# A nanobody against a HupH domain

A histidine sits on a strand of the target, the C-terminal domain of a HupH hydrogenase expression protein from Pseudomonadota. Around it lie a phenylalanine, leucines and a loop bearing glutamates. This is the site our nanobody faces.

Target: MGCEVSASCGTEIETGNTLPILHEIQHALQRLIKEGETTTIDLRAIPLAPGEEQRLETLLGQGEVKAQVDALGETTIQECGVAGVWLITHFNSEEEILGKFIEVTSMPSILESQHEDIREGVEQLSRLLNQAQ

Starting nanobody: QVQLVESGGGLVQPGGSLRLSCAASGSISSFNAVGWYRQAPGEQRESVASMNSEGSTTYADSVKGRFTISRDNAKNTVALQMNSLKPEDTAVYYCHAVRLYASGPEEYWGQGTQVTVSS

A model of the two together, with the target as the first chain:
């Protein structure tokens, strides 16, 4: 298929950013193991063609853990096929993607209960126990 | 510290128009979404219009074709042009902005501006 100077020939032009992102993830995993350092990559701050974003996600694959949080809309948290690598997708109420992140960590921060919330939980449970008498 | 301040509310007759403006203390281009909500007395706050960072807009069915959201990154403002106003549009209108993190969304709200549509 002959195309002019641009790589476009009825397909989207690639930015070449998929492989650099994979290398950044590799370095982030090494920092996680060596120093316990977590890393977050904002995929929507990096220029990616729609096909490149899909390819990156396909290459990373799907792991065993999937979670969902109700926020502005649905937020999905999917472990990738690479342990310690997580894909976090925020949707609005119209099911449009508002943000997408890769978090390199043993436990995604969105899944942790905050200390303040746990304190409120103690009080809430105390009230429930009083009501159950 | 992000602050959102609304202006442009007021009393208007049915069929009239108003333009609401929201000034942000931080860069408005840094938000993943900006928009407008409204709350009438005794009702829940509802989304009216929103715009994501790419400029894609979403409107409540009750205002489609009558309201237009816009943003001006140079002036750091978000606007809501409201045309063909009806008494049902009477509410306090709130500017809303969202920053997204892997740890979750951060939402910012203005104090609100009253819009009253009455003859």
């Amino acid at each position: 298929m002959g195309c002019e100077v641009s790589a476009s020939c009825g397909t989207e032009i690639e930015t070449g950013n998929t492989l650099p992102i994979l290398h950044e993830i590799q370095h982030a995993l090494q920092r996680l193991i060596k120093e316990g350092e977590t890393t977050t990559i904002d995929l929507r701050a990096i220029p990616l063609a729609p096909g490149e974003e899909q390819r990156l996600e396909t290459l990373l694959g799907q792991g065993e853990v999937k979670a969902q949080v109700d926020a502005l809309g649905e937020t999905t948290i999917q472990e990738c096929g690479v342990a310690g690598v997580w894909l976090i997708t925020h949707f609005n109420s119209e099911e449009e993607i508002l943000g997408k992140f890769i978090e390199v960590t043993s436990m995604p921060s969105i899944l942790e209960s905050q200390h303040e919330d746990i304190r409120e939980g103690v009080e809430q449970l105390s009230r429930l126990l009083n009501q159950a008498q | 510290q992000v602050q959102l301040v609304e202006s442009g509310g007021g009393l208007v007759q049915p069929g009239g128009s108003l333009r609401l403006s929201c000034a942000a203390s931080g860069s408005i281009s840094s938000f993943n979404a900006v928009g407008w909500y409204r709350q009438a007395p005794g009702e829940q706050r509802e989304s009216v219009a929103s715009m994501n960072s790419e400029g894609s807009t979403t409107y409540a069915d009750s205002v489609k074709g009558r309201f237009t959201i816009s943003r001006d990154n140079a002036k750091n403002t978000v606007a809501l042009q409201m045309n063909s106003l009806k008494p049902e549009d009477t509410a306090v209108y709130y500017c809303h902005a969202v920053r997204l993190y892997a740890s979750g969304p951060e939402e910012y709200w203005g104090q609100g501006t009253q819009v009253t549509v009455s003859s």

Every structure and outcome here is computed, with no affinity measured. Numbering runs sequentially along each chain, without an antibody scheme. All changes are to the binder, and each mutant is compared with the baseline, the best design so far.

## CDR3 and CDR2 on the strands and loops

Would binding strengthen with Y to F at position 101, A to D at 102 and S to A at 103? In CDR3, Y101 makes a backbone hydrogen bond to target H90, A102 rests on target F101, and S103 grazes target S109 and I110.

No, predicted binding weakens sharply, and the mutant cannot be placed reliably. A charge against an aromatic ring may be costly, but the three changes cannot be separated.

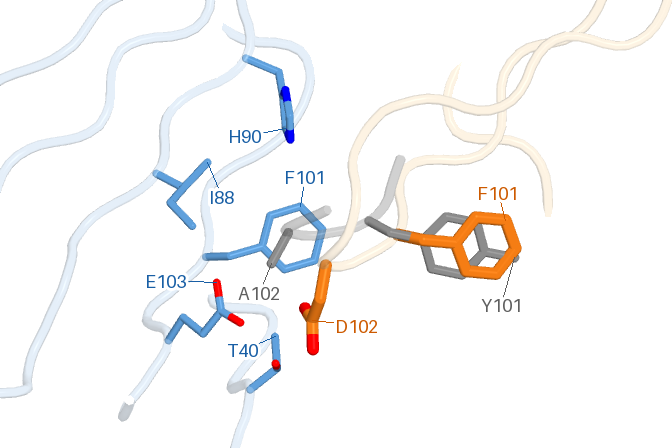
The changes at 101 and 102, overlaid on the baseline pose near target H90 and F101, with old side chains gray, new ones orange and target residues blue. The close-ups each come from a single predicted structure, whose polar contacts are dashed; the text goes by what most predictions agree on, which may be fewer bonds.

Is affinity gained or lost with T to L at position 58 and S to G at 103? T58, in CDR2, leans on target E94, while S103 skims the target's helix.

Predicted affinity is lost. L58 touches target N92 as well as E94, and G103 still skims the helix. Leucine may be too greasy for this polar patch.

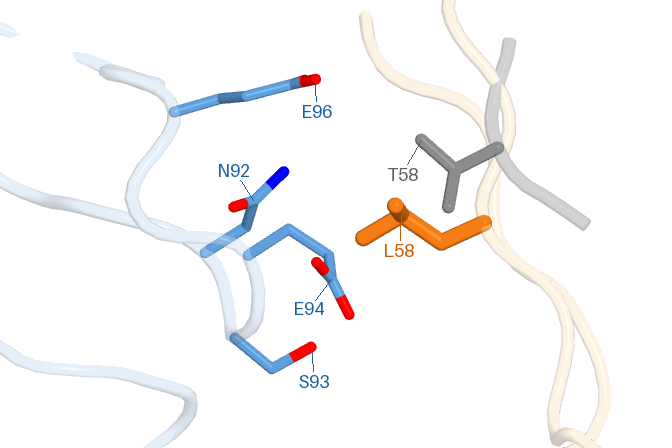
Leucine replacing threonine 58, near target N92 and E94.

What is the impact of V to I at position 98, L to Y at 100 and S to Y at 103? V98 meets target L72, L100 nestles against target H90, L98 and F101, and S103 is peripheral.

Strongly negative in the prediction, with no dependable pose. All three side chains grow, so crowding is plausible.

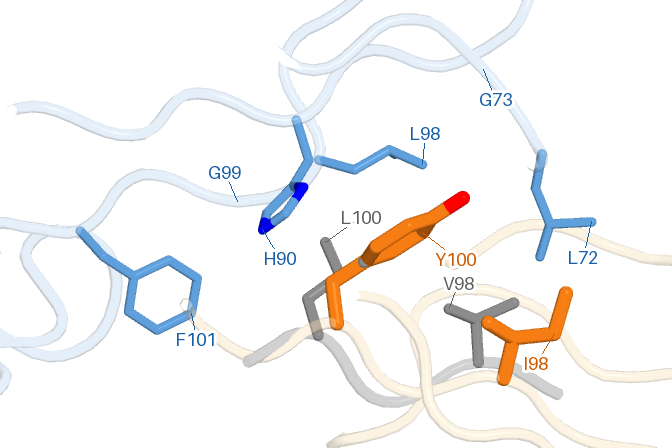
The changes at 98 and 100, near target L72, H90 and F101.

Does A to H at position 102 make a stronger binder? The alanine's methyl group lies against target F101.

No, a far weaker one is predicted, and no clear pose emerges. This change stands alone, suggesting that a bulky, polar ring fits poorly here.

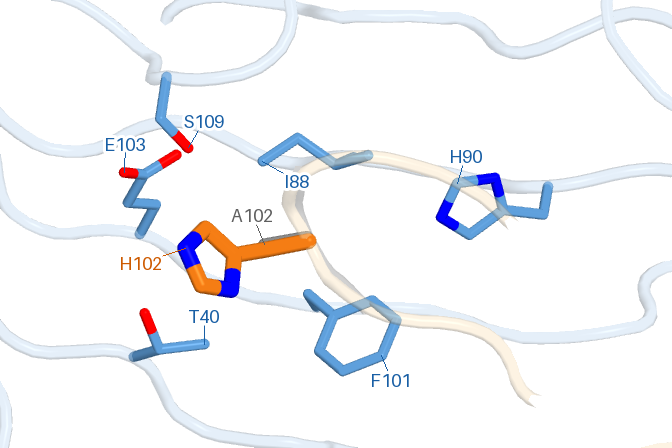
Histidine replacing alanine 102, near target I88, H90 and F101.

## CDR1, CDR2 and the rim of the site

Does the grip tighten with A to L at position 33, E to D at 54 and T to N at 58? A33, in CDR1, has no lasting contact, E54 brushes target R44, and T58 touches target E94.

Seemingly yes, in the model, and all three carry forward. L33 reaches target L98, while N58 keeps E94 and hydrogen-bonds to target E96. D54 has no stable partner, but the binder's unchanged N52 now engages target E96 and L98. Added hydrophobic packing and amides facing a carboxylate could both help.

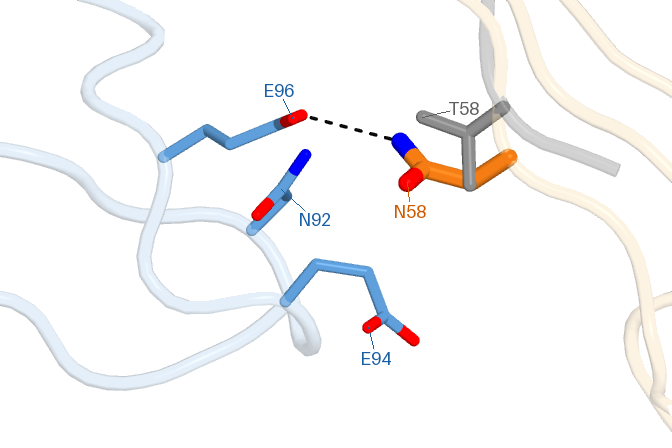
Asparagine replacing threonine 58, near target E94 and E96.

Would S to G at position 103 with G to H at 104 strengthen binding? Both old residues brush target I110, with S103 also near target S109 and G104 near target H90.

No, binding is predicted to weaken. G103 stays marginal, yet H104 rests on I110 and hydrogen-bonds to target Q114. These added contacts do not explain the decline.

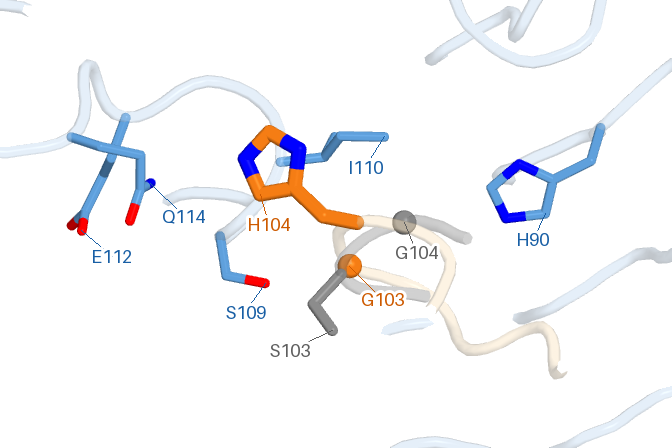
The changes at 103 and 104, near target I110 and Q114.

Does affinity rise or fall with L to P at position 33, N to F at 52 and G to T at 104? L33 and N52 both touch target L98, N52 bonds to target E96, and G104 grazes target H90 and I110.

Predicted affinity falls steeply. P33 and F52 still reach L98, and binder P105 gains target H90, but the bond from 52 disappears and binder N58 leaves target E94. Lost polar pairing may be partly responsible.

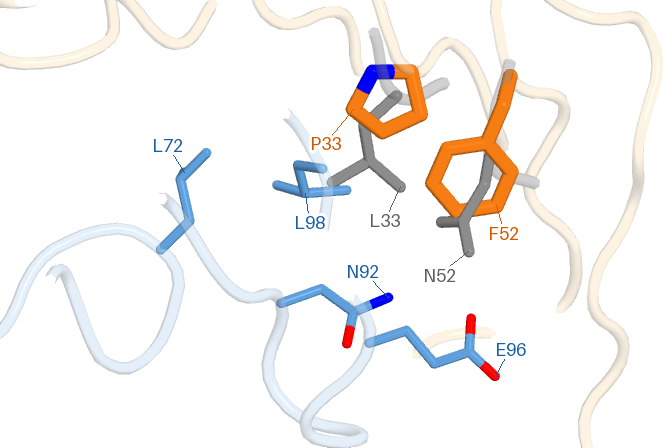
The changes at 33 and 52, near target E96 and L98.

How do S to H at position 56 and V to A at 98 affect binding? S56 only just reaches target E96, and V98 sits against target L72.

Positively, by prediction, and both join the baseline. H56 lies against E96 and hydrogen-bonds to it, while A98 keeps L72. Binder L33 and L100 now also reach L72, and N52 bonds to target N92. The smaller alanine may allow closer seating, though histidine could equally drive the gain.

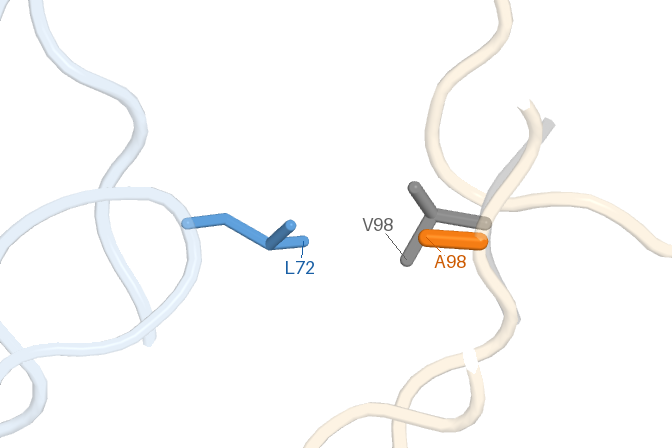
Alanine replacing valine 98, beside target L72.

## The hydrophobic patch and its polar border

Is the binder stronger with N to V at position 58 and L to P at 100? N58 engages target E94 and E96, and L100 touches target L72, H90, L98 and F101.

No, it is predicted to be much weaker, with its placement uncertain. Valine cannot replace the amide's hydrogen bond, and proline may distort CDR3.

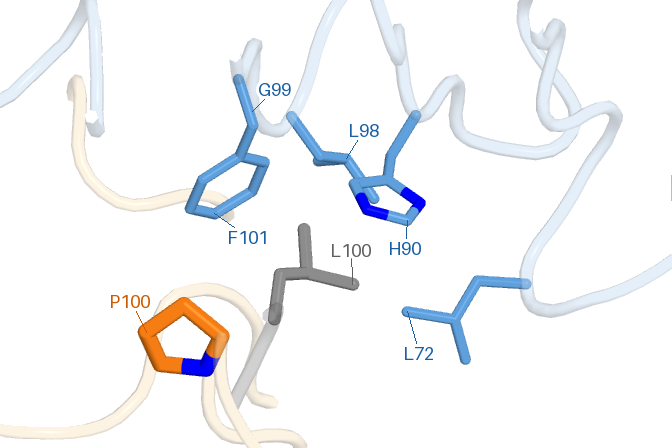
Proline replacing leucine 100, overlaid on the baseline pose near target H90, L98 and F101.

Is the hold tighter with L to V at position 33, N to S at 52 and G to R at 104? L33 spans target L72 and L98, N52 bonds to target N92 and E96, and G104 has only glancing contacts.

Seemingly not: the modelled grip loosens drastically, leaving no convincing pose. The shorter side chains may fall short of their partners, or arginine may crowd the rim.

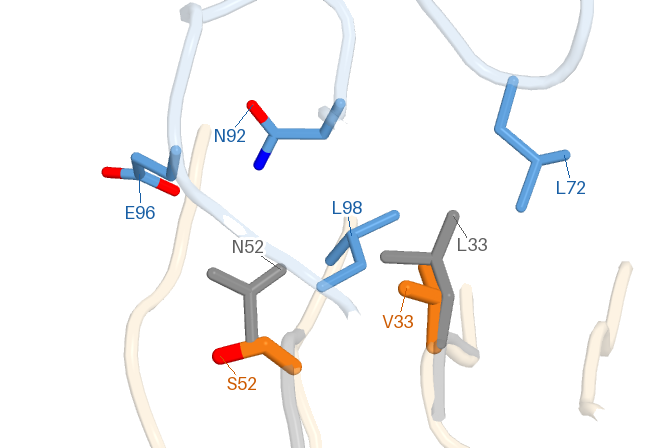
The changes at 33 and 52, overlaid on the baseline pose near target L72, N92, E96 and L98.

Would N to W at position 52 alone strengthen binding? Besides its two hydrogen bonds, N52 touches target L98.

No, predicted binding weakens. W52 spreads over target L72, N92, S93 and L98 and bonds to S93. However, binder N32 and L33 lose their links to L98, and H56 loses its bond to target E96. Binder D54 gains N92 and L98 but approaches the like-charged E96. The large ring appears to disrupt its neighbours.

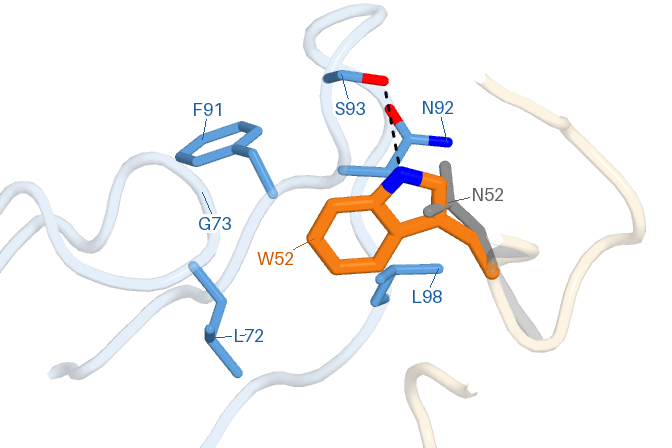
Tryptophan replacing asparagine 52 near target N92 and S93, with the old binder overlaid on the new pose.

Is affinity gained with L to Y at position 100, Y to L at 101 and S to W at 103? L100 fills the hydrophobic patch, Y101's backbone bonds to target H90, and S103 skirts the helix.

It suffers a large predicted loss. L101 keeps the backbone bond, and W103 stays peripheral. Y100 misses target F101, while binder L33 and A98 lose target L72, perhaps pushed away by the added bulk.

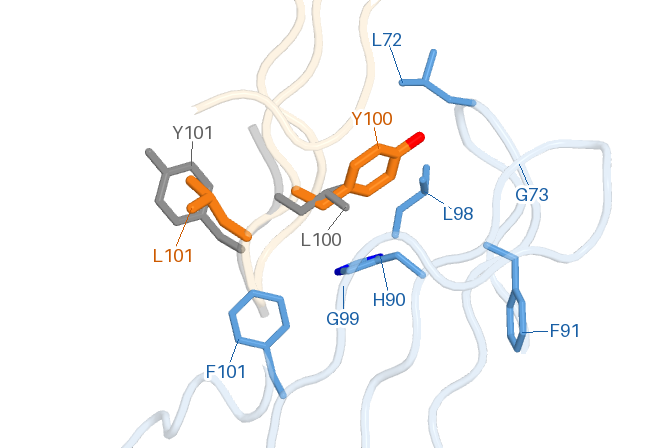
The changes at 100 and 101, near target L72, H90 and F101.

What follows from L to V at position 33 and L to Q at 100? Both leucines touch target L72 and L98, and L100 also meets target H90 and F101.

The predicted impact is heavily negative, and the pose is unresolved. Shortening one leucine and making the other polar probably erodes the hydrophobic core.

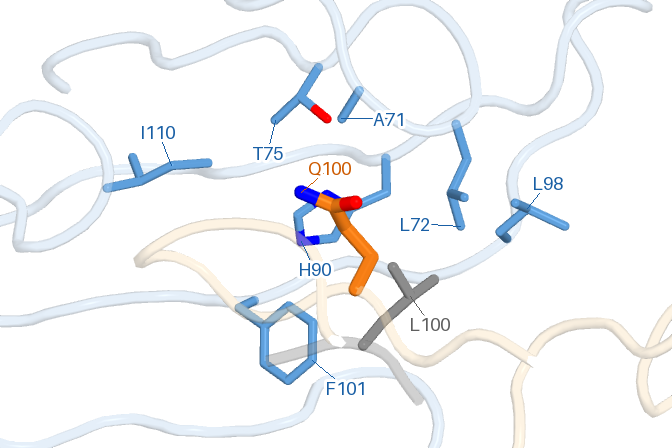
Glutamine replacing leucine 100, overlaid on the baseline pose near target L72, L98 and F101.

Does L to E at position 100 give a stronger binder? This time only the leucine among target L72, H90, L98 and F101 changes.

No, the prediction is far weaker, without a credible pose. Burying a carboxylate among mostly nonpolar groups likely costs too much.

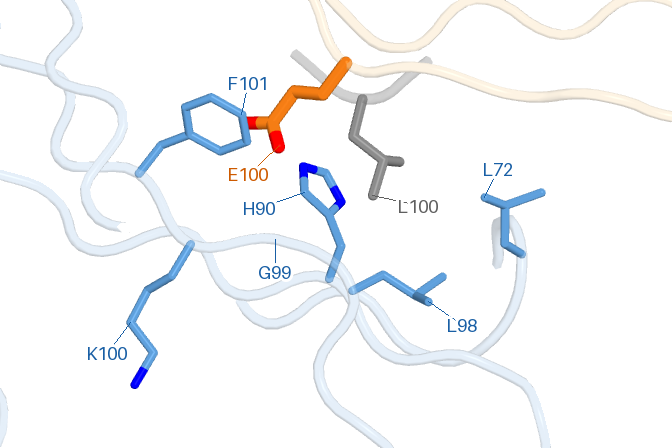
Glutamate replacing leucine 100, overlaid on the baseline pose near target H90, L98 and F101.

Does L to V at position 100 tighten the hold? The leucine has those same four target partners.

Seemingly yes: predicted binding improves, and V100 enters the baseline. It gives up L72 but keeps H90, L98 and F101. A compact hydrophobic side chain may fit more comfortably, with binder L33 and A98 still covering L72.

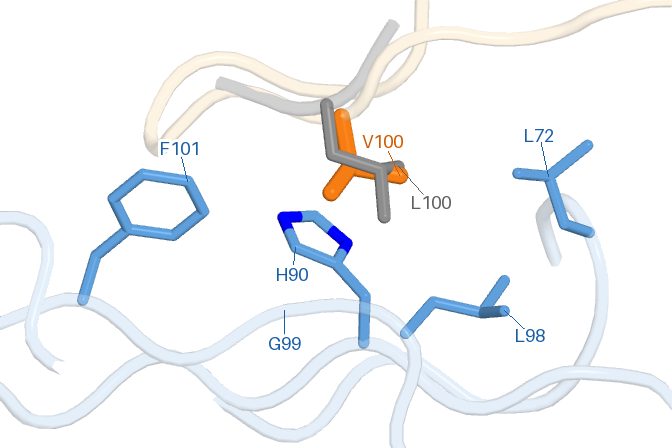
Valine replacing leucine 100, near target H90, L98 and F101.

Would A to T at position 102 and S to D at 103 strengthen binding? A102 touches target F101, and S103 brushes target S109 and I110.

No, weaker binding is predicted. T102 adds target T40, I88 and E103, and D103 stays marginal, but binder V100 loses target L98. Threonine may lever the loop away from the patch, though aspartate could contribute.

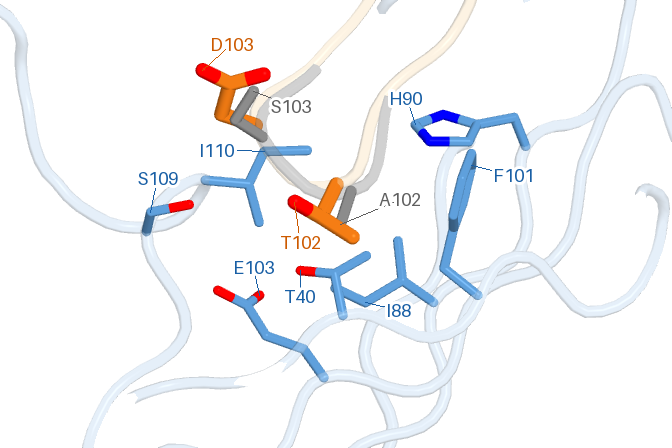
The changes at 102 and 103, near target T40, I88, F101 and E103.

Does V to Y at position 100 gain or lose affinity? V100 sits against target H90, L98 and F101.

It loses a great deal in the prediction. Y100 keeps H90 and L98 but misses F101. Binder N32 gains packing on L98, while A98 loses target L72 and P105 loses target A71. Tyrosine seems too large for the space.

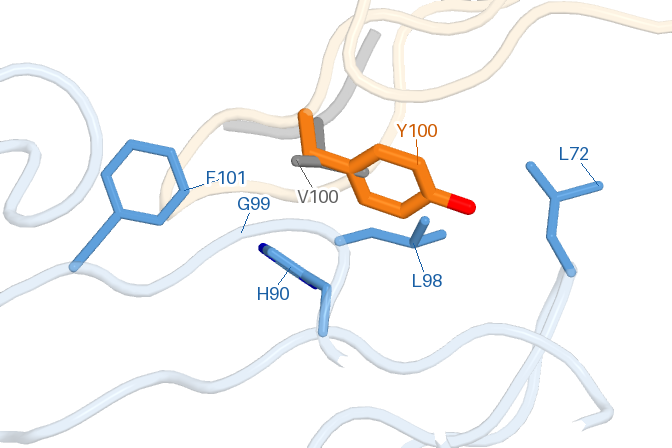
Tyrosine replacing valine 100, near target L72, H90, L98 and F101.

## What this target wants

The best design carries L33, D54, H56, N58, A98 and V100. It has a confidently modelled interface and is predicted to bind far better than the start.

Best design: QVQLVESGGGLVQPGGSLRLSCAASGSISSFNLVGWYRQAPGEQRESVASMNSDGHTNYADSVKGRFTISRDNAKNTVALQMNSLKPEDTAVYYCHAARVYASGPEEYWGQGTQVTVSS

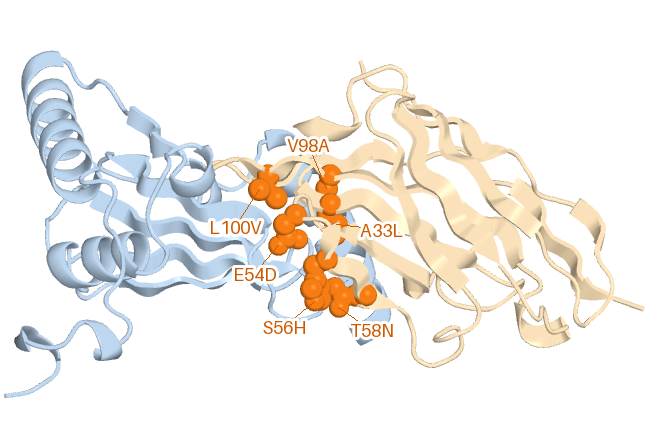
The whole complex, with the target pale blue, the binder pale orange and side chains differing from the start as orange spheres.

The predictions favor a compact hydrophobic centre. Binder V100 meets target H90, L98 and F101, L33 bridges target L72 and L98, and the small A98 and A102 rest on target L72 and F101 respectively. Binder P105 and E107 also cover L72, while Y101 holds H90 through its backbone.

At the polar border, they favor hydrogen-bond donors: binder N52, H56 and N58 converge on target E96, and N32 bonds to the backbone of target L98.

They disfavor charged, polar or aromatic side chains at binder position 100, anything tried in place of alanine at 102, and large rings at 52. Extra contacts bring no predicted benefit when they come at the expense of this central packing and its surrounding hydrogen bonds.